Tuning a minibinder against an S26 signal peptidase

The surface covered by the binder lay on an S26 family signal peptidase from Rhodomicrobium. On one side, a helix offered tryptophan, leucine and a pair of arginines. Beside it ran loops and a short strand, which mixed nonpolar side chains with backbone groups open to hydrogen bonding. The binder was a helical miniprotein of 72 residues.

Target sequence: MTAAIAVGLALWVCPEAVSPRVYLNASPSVPRGLYAITFEPRYARGDLVLAALPPGAAWLADRRGYLGSGIPVLKRVSGLRGDSVCRDGLAISINGRIVAMAMIADARGRGLPVWSGCLSLQHDDVFLLGDSSDSFDGRYFGPLKRKQIIGKAARIW

Starting binder sequence: MDFFEFIEEVGEELNLKDNQYLPFLFIYDTGGEDLFERAFRNLSPEQRKKVLKKFKEKYGDNFKENFKKLNQ

Structure prediction before any mutation:
């Protein structure tokens, strides 16, 4: 996993008391640039969102050097309530259409988590994928709860 | 933290591959019984017995129920 986040680390702000309003993305997983972050009560498929990784995924990302603890990621909402999200081998499909491929190992040759079968997304489930083929995302840890989303991201620059 | 380190220890002690033990990290995130079953799919029947024994020794016979409560 290639996660160039050094600039993002310097610009990340604490979300608990104040919603982040601006985020600089230096990562190749989505287009680099400056992003405005707004809170939305609902998200649509295709939305770019700033999200916190859940505890297990965050722990692994920190352990492997993909992303420091507490640092949010930019990903796209690829699946929502009512969608069937499946993994068969390396292929990720949503409602029967293959949308992404997982990798067997990260850039250092270390094994990545595997899940299999189909998940019917529930009310608060969101399935997030990054644009890059080496994104650390739902390919490996499955859907997230909407509470992990900090806000919708829109590129300003 | 204790849970994630425990999963790593289980992987080491039972000589599990990364793709076999890493999915257990995400059980904490969702807390569902379906996720226990999905994580166990990557294991042989013999490995499942050993992993289940480790969970029961660490967290007791009601560990599945306890994880549901933690994530509510």

All structures and outcomes here came from computational prediction, and none was measured in an experiment. Each step mutated the template, meaning the best design up to that point, and was judged against it.

In the starting model, the binder's first helix set Phe4 against target Pro55, Gly56 and Trp59, while its Glu8 paired with target Arg63. The second helix supplied Asp18, Asn19, Leu22, Leu25, Phe26, Tyr28 and Asp29. From the third, Arg38 and Asn42 reached the target backbone.

Step 1, Leu22→His + Leu25→Ile, ranked far lower than the template. Binder Leu22 had rested against target Leu60, Leu112 and Pro113, and binder Leu25 against target Trp59 and Leu60. The variant could not be placed reliably on the target. A polar ring and a β-branched side chain may have fitted this patch poorly, but their effects could not be separated.

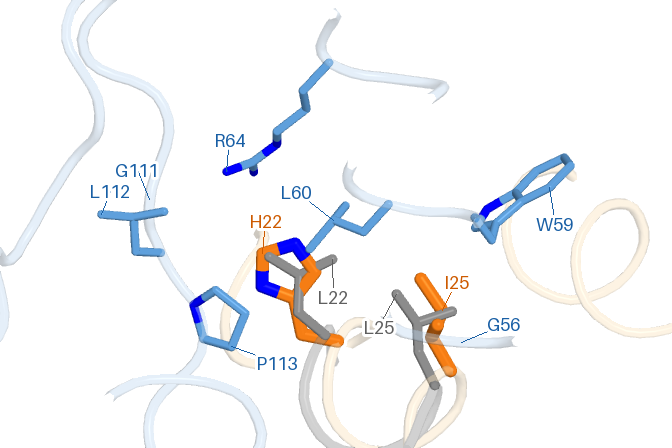
Leu22→His + Leu25→Ile near target Trp59, Leu60 and Pro113, with old side chains gray, new ones orange and target residues blue. Only one of the repeated predictions is pictured each time, with dashes for its possible hydrogen bonds; the text counts only contacts that most of the models share.

In step 2, Leu22→Glu + Tyr28→Phe gave a large predicted loss. A carboxylate replaced the leucine beside target Leu60 and Pro113, and the binder ring that had touched target Pro55 lost its hydroxyl. No dependable model of the complex emerged to show which change mattered.

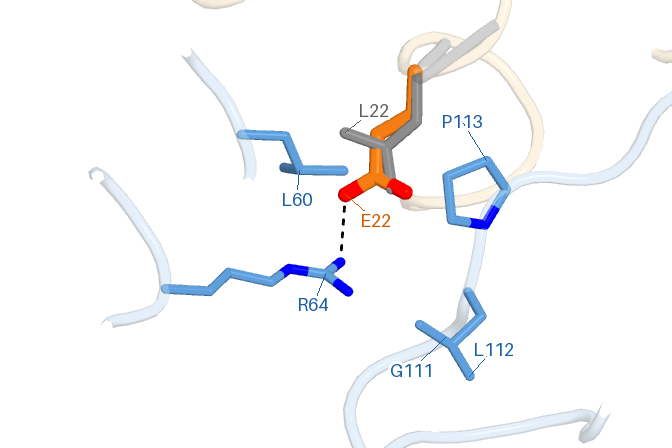
Leu22→Glu beside target Leu60, Arg64 and Pro113.

Phe4→Tyr + Phe26→His, in step 3, was predicted to diminish binding sharply. Binder Phe26 had nestled among target Gly56, Ala57, Pro113 and Phe141, while binder Phe4 had covered the start of the target helix. Both mutations added polarity at largely nonpolar contacts, a plausible cost, although the variant's position was too uncertain to confirm it.

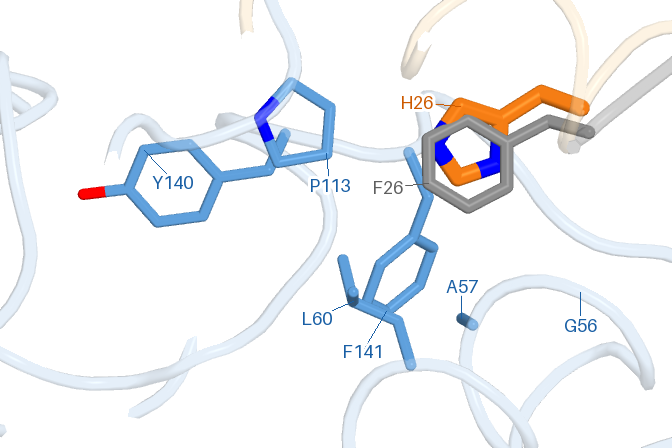
Phe26→His among target Gly56, Ala57, Pro113 and Phe141.

Step 4 combined Leu25→His + Phe26→Tyr, and the calculation strongly disfavored it. The bound arrangement was unresolved. Histidine may have been a poor partner for target Trp59 and Leu60, or the tyrosine hydroxyl may have lacked room where phenylalanine had fitted.

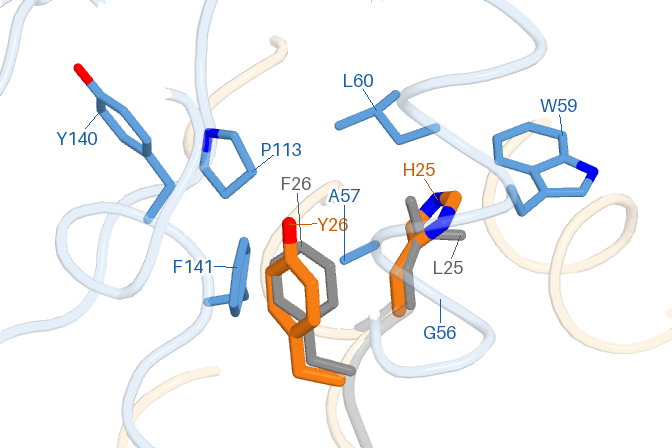
Leu25→His + Phe26→Tyr with target Trp59, Leu60, Pro113 and Phe141.

With Leu22→Phe + Arg38→Gln in step 5, predicted affinity was much lower. Binder Arg38 had hydrogen bonded to the backbone of target Ser116 and Cys118 and leaned on target Leu119. Glutamine has a shorter reach, and phenylalanine needs more space than leucine, but without a trustworthy structure both explanations remained guesses.

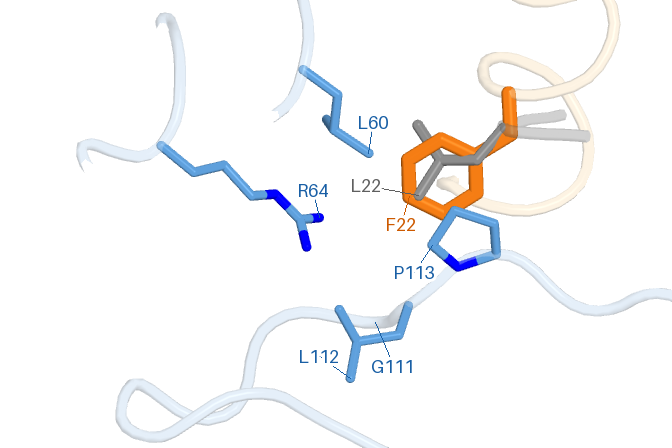
Leu22→Phe near target Leu60, Leu112 and Pro113.

Step 6, Asp18→Leu + Pro23→Leu, ranked far lower. Binder Asp18 had formed a salt bridge with target Arg64 and a hydrogen bond to the backbone of target Gly111, neither of which a leucine side chain can make. Binder Pro23 had only grazed target Pro113 and Val114, though replacing it could have altered the helix. The new contacts could not be established.

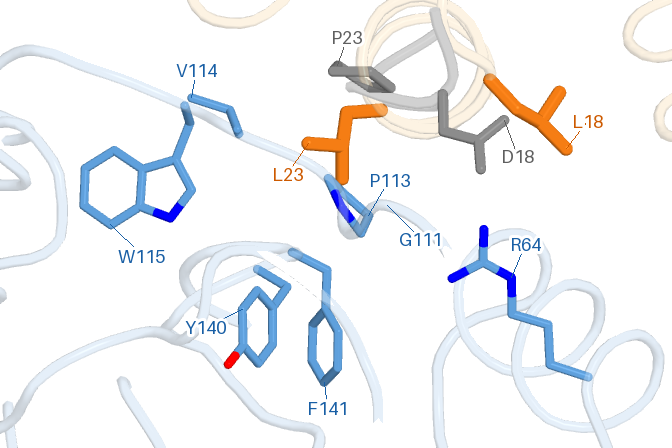
Asp18→Leu + Pro23→Leu, overlaid on the template's pose, near target Arg64, Gly111, Pro113 and Val114.

In step 7, Phe4→Trp + Leu22→Phe brought a steep predicted loss. Both binder side chains stayed hydrophobic but grew, one beside target Trp59 and the other beside target Leu60. Crowding was a reasonable inference, though the calculation settled on no clear binding mode.

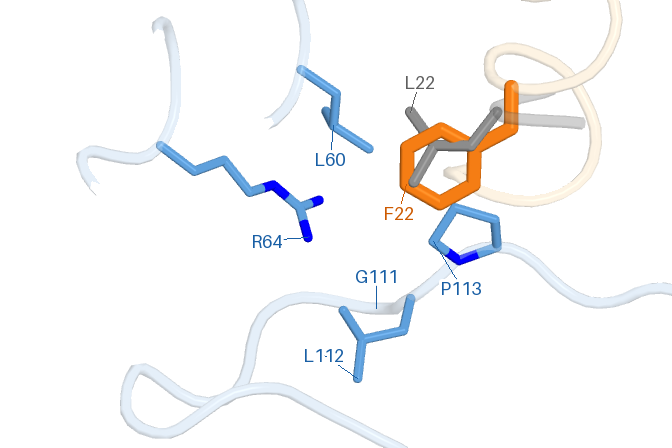
Leu22→Phe with target Leu60, Arg64 and Pro113.

Step 8 paired Leu22→Phe + Arg38→Tyr and was heavily disfavored. Again the binder had no reliable placement, and tyrosine was unlikely to reproduce arginine's bonds to the target backbone. Phenylalanine at binder position 22 had now fared badly with three different partners, which cast suspicion on it without isolating it.

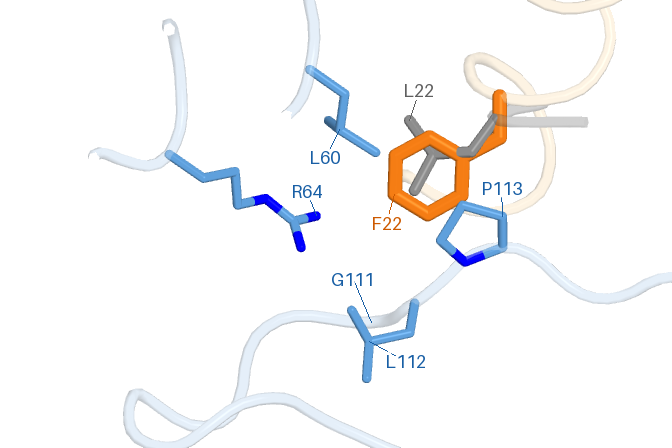
Leu22→Phe beside target Leu60 and the loop from Gly111 to Pro113.

Arg38→Val + Arg41→Glu, step 9, ranked lower. Binder Val38 found a contact with target Trp115 but gave up the hydrogen bonds to target Ser116 and Cys118 and the contact with Leu119. Binder position 41 only brushed target Ser116 before and after. The new packing apparently did not repay what was lost.

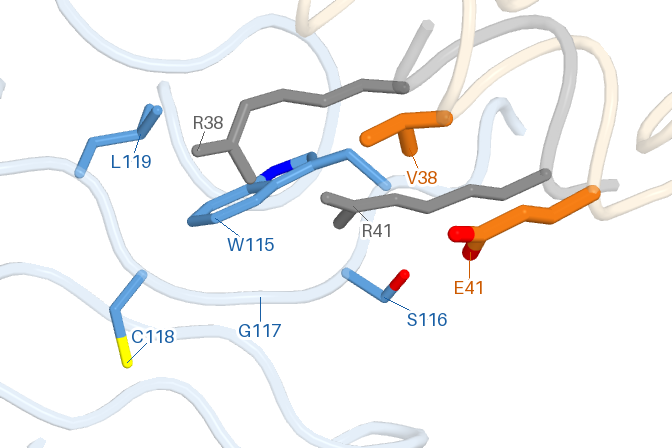
Arg38→Val + Arg41→Glu near target Trp115, Ser116 and Cys118.

For step 10, Leu22→Val + Tyr28→Met, predicted affinity was far lower. Valine is shorter than leucine and less suited to a helix, and methionine removed the binder ring that had met target Pro55. Either could have loosened the fit, but the modelled complex was too doubtful to say.

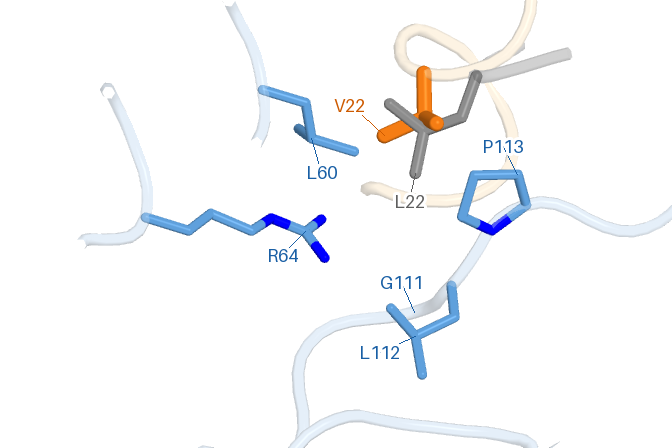
Leu22→Val facing target Leu60, Leu112 and Pro113.

Step 11, Phe26→Met + Asp29→Val, was predicted to diminish binding. Binder Met26 kept the ring's neighbors and added target Leu60. Binder Val29 still touched target Pro54 but could not replace aspartate's hydrogen bonds to the backbone of target Gly56 and Ala57. A carboxylate suits the exposed amides at the start of a helix, so this loss was a likely contributor. Binder Leu25 also parted from target Leu60, and binder Asn42 lost its bond to target Val114.

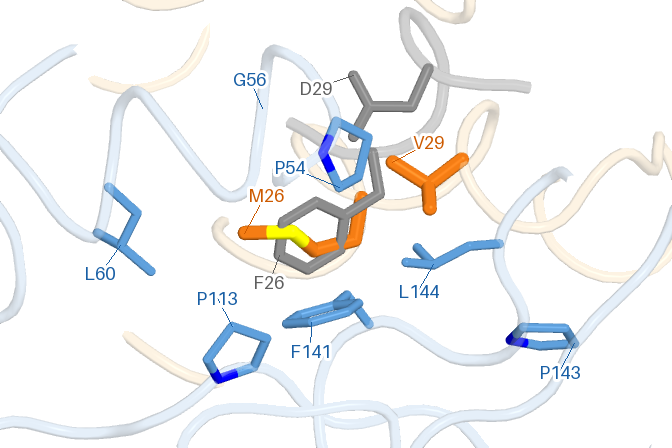
Phe26→Met + Asp29→Val with target Pro54, Gly56, Leu60 and Phe141.

The calculation disfavored step 12, Arg38→Pro + Arg41→Leu. Binder Pro38 scarcely reached target Ser116, and binder Leu41 made no lasting contact. The bonds from Arg38 to the target backbone disappeared without replacement, and proline may also have strained the binder's third helix.

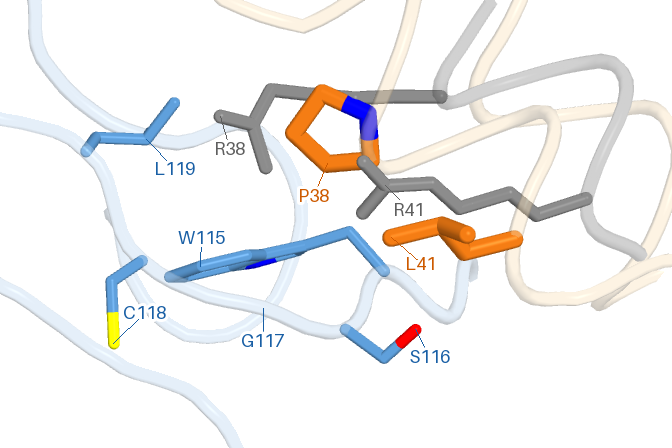
Arg38→Pro + Arg41→Leu beside target Trp115, Ser116 and Leu119.

Step 13, Gly31→Gln + Asp34→Gln, ranked higher. Neither binder position had held a steady contact before. Now Gln31 reached from a loop to lie against target Leu119 and Pro143 and hydrogen bond with target Asp125 and the Ser120 backbone, while binder Gln34 also met Leu119. Binder Thr30 engaged target Pro143, Leu144 and Lys145, although binder Arg38 slipped off Leu119 and binder Asn42 lost its bond to target Val114. The long, neutral amides seemed to have widened the interface, and both were carried into the new template.

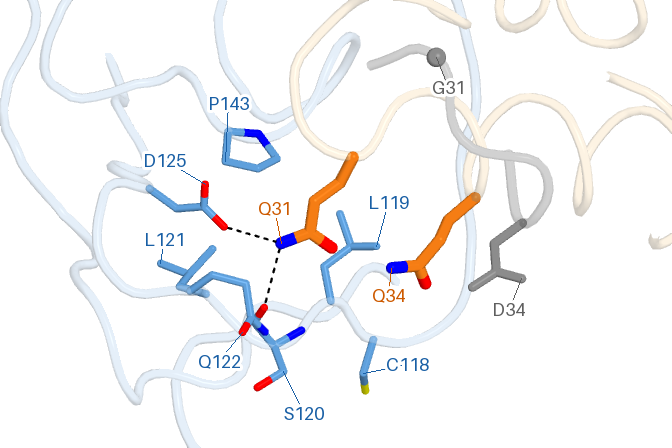
Gly31→Gln + Asp34→Gln near target Leu119, Ser120, Asp125 and Pro143, with the old binder overlaid on the new pose.

In step 14, Phe4→Leu + Pro23→Ile produced a large predicted loss. Binder Leu4 kept target Gly56 and Trp59 but no longer reached Pro55, while binder Ile23 settled against target Val114 and Trp115. Elsewhere, binder Thr30 let go of target Lys145 and binder Asn42 regained its bond to Val114. Such mixed changes did not explain the size of the drop.

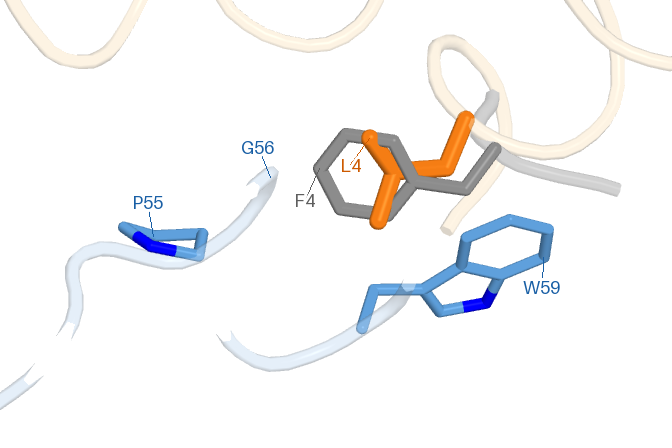
Phe4→Leu with target Pro55, Gly56 and Trp59.

Leu35→Phe + Arg38→Ala, in step 15, was predicted to boost binding. Binder Phe35 met target Trp115, Leu119 and Phe141, as leucine had, but with a broader, aromatic face. Binder Ala38 lost the bond to target Cys118, yet touched Trp115 and made a main-chain hydrogen bond with the Ser116 backbone. Binder Asn19 gained bonds to the backbone of target Ile104 and Leu112, while binder Asp18, Leu22 and Thr30 shed some contact. A larger ring beside a smaller neighbor may have seated the third helix more snugly. The pair joined the template.

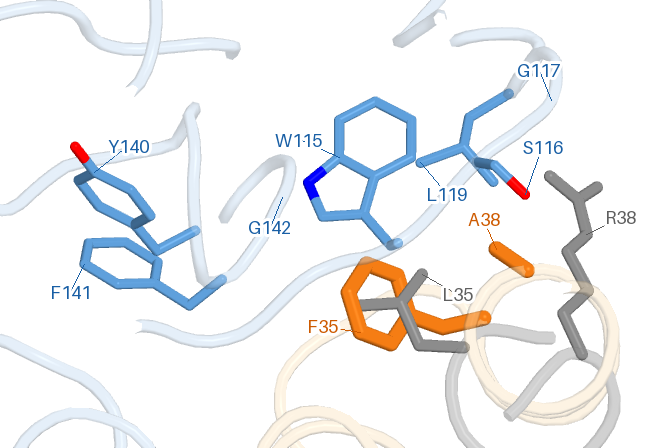
Leu35→Phe + Arg38→Ala among target Trp115, Ser116, Leu119 and Phe141.

Step 16, Asp2→Asn + Asp18→Glu, left predicted affinity about the same. Binder position 2 had no regular contact in either form. Binder Glu18 preserved the salt bridge with target Arg64 and added a bond to the backbone of target Gly111, suggesting that either acid could serve. The template was kept.

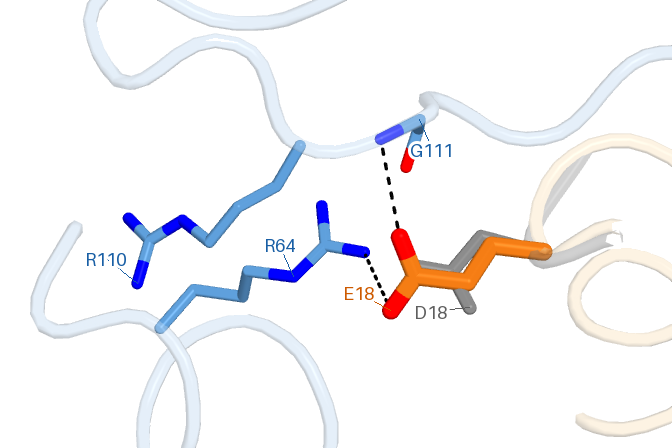
Asp18→Glu near target Arg64, Arg110 and Gly111.

In step 17, Asp18→Glu + Leu22→Asp ranked about level with the template and was not adopted. Binder Asp22 still lay against target Leu60 and Pro113, and both new acids formed salt bridges with target Arg63 and Arg64. These gains may have been offset as binder Asn19 lost its bonds to target Ile104 and Leu112 and binder Leu25 left Leu60. Position 22 therefore did not strictly require a hydrophobic residue. The glutamate of step 2 had differed in length, partner mutation and template, any of which could account for the contrast.

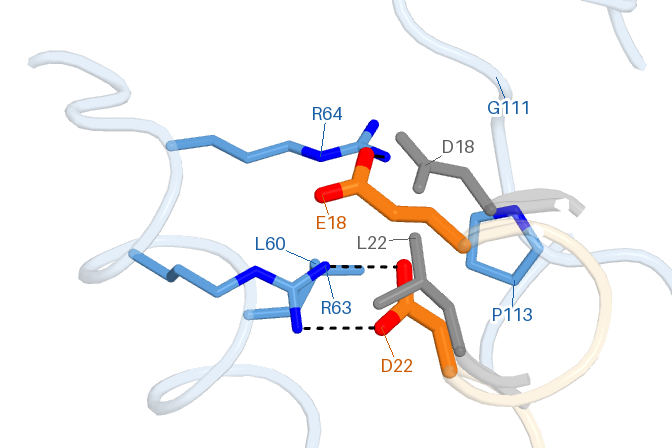
Asp18→Glu + Leu22→Asp with target Leu60, Arg63, Arg64 and Pro113.

Step 18, Gln31→Tyr + Phe35→Ile, was strongly disfavored by the calculation. Binder Tyr31 retained glutamine's contacts with target Asp125 and Pro143 and added Leu119 and Ser120. Binder Ile35, however, kept only target Trp115, losing Leu119 and Phe141, and binder Asn19 again lost its bonds to target Ile104 and Leu112. Poorer filling at position 35 was the likelier cause, though it was not tested alone.

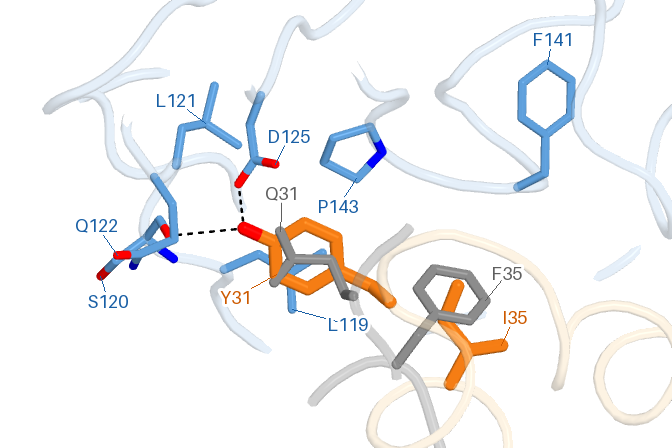
Gln31→Tyr + Phe35→Ile near target Leu119, Asp125, Phe141 and Pro143.

The best design overall came from step 15. It carried Gly31→Gln + Asp34→Gln + Leu35→Phe + Arg38→Ala, ranked far higher than the starting binder, and had a confidently modelled interface.

Final binder sequence: MDFFEFIEEVGEELNLKDNQYLPFLFIYDTQGEQFFEAAFRNLSPEQRKKVLKKFKEKYGDNFKENFKKLNQ

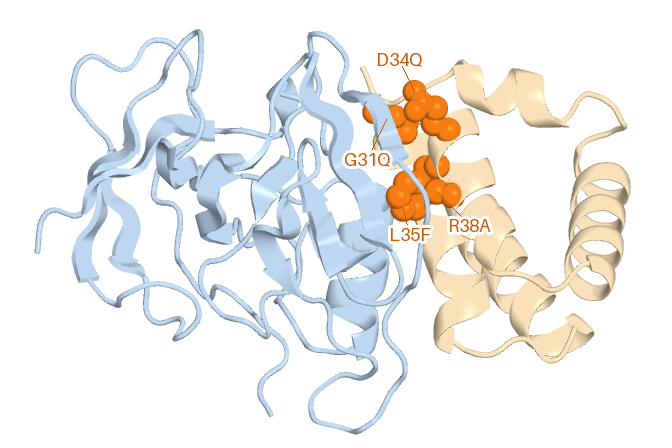
The whole final complex, with the target pale blue, the binder pale orange and side chains that differ from the start as orange spheres.

Taken together, the predictions favored a closely fitted nonpolar center. Binder Phe4, Leu22, Leu25 and Phe26 covered the target helix around Trp59 and Leu60 and the neighboring Pro113, while binder Phe35 spanned target Trp115, Leu119 and Phe141, accompanied by a small alanine at position 38. Around this center they favored polar groups with definite partners: acids at binder positions 8 and 18 facing target Arg63 and Arg64, binder Asp29 capping the target helix, binder Asn19 bonding to loop backbone, and glutamines at positions 31 and 34 reaching target Asp125 and Ser120.

The calculation disfavored variants with polar rings at binder positions 25 or 26, a replacement for Phe4 or Pro23, a nonpolar residue in place of Asp18 or Asp29, or isoleucine at 35. At binder position 22, variants with rings, valine or glutamate ranked far lower, whereas aspartate was tolerated alongside Glu18. Because every mutation came with a partner, these predicted preferences applied most firmly to the pairs that were tried.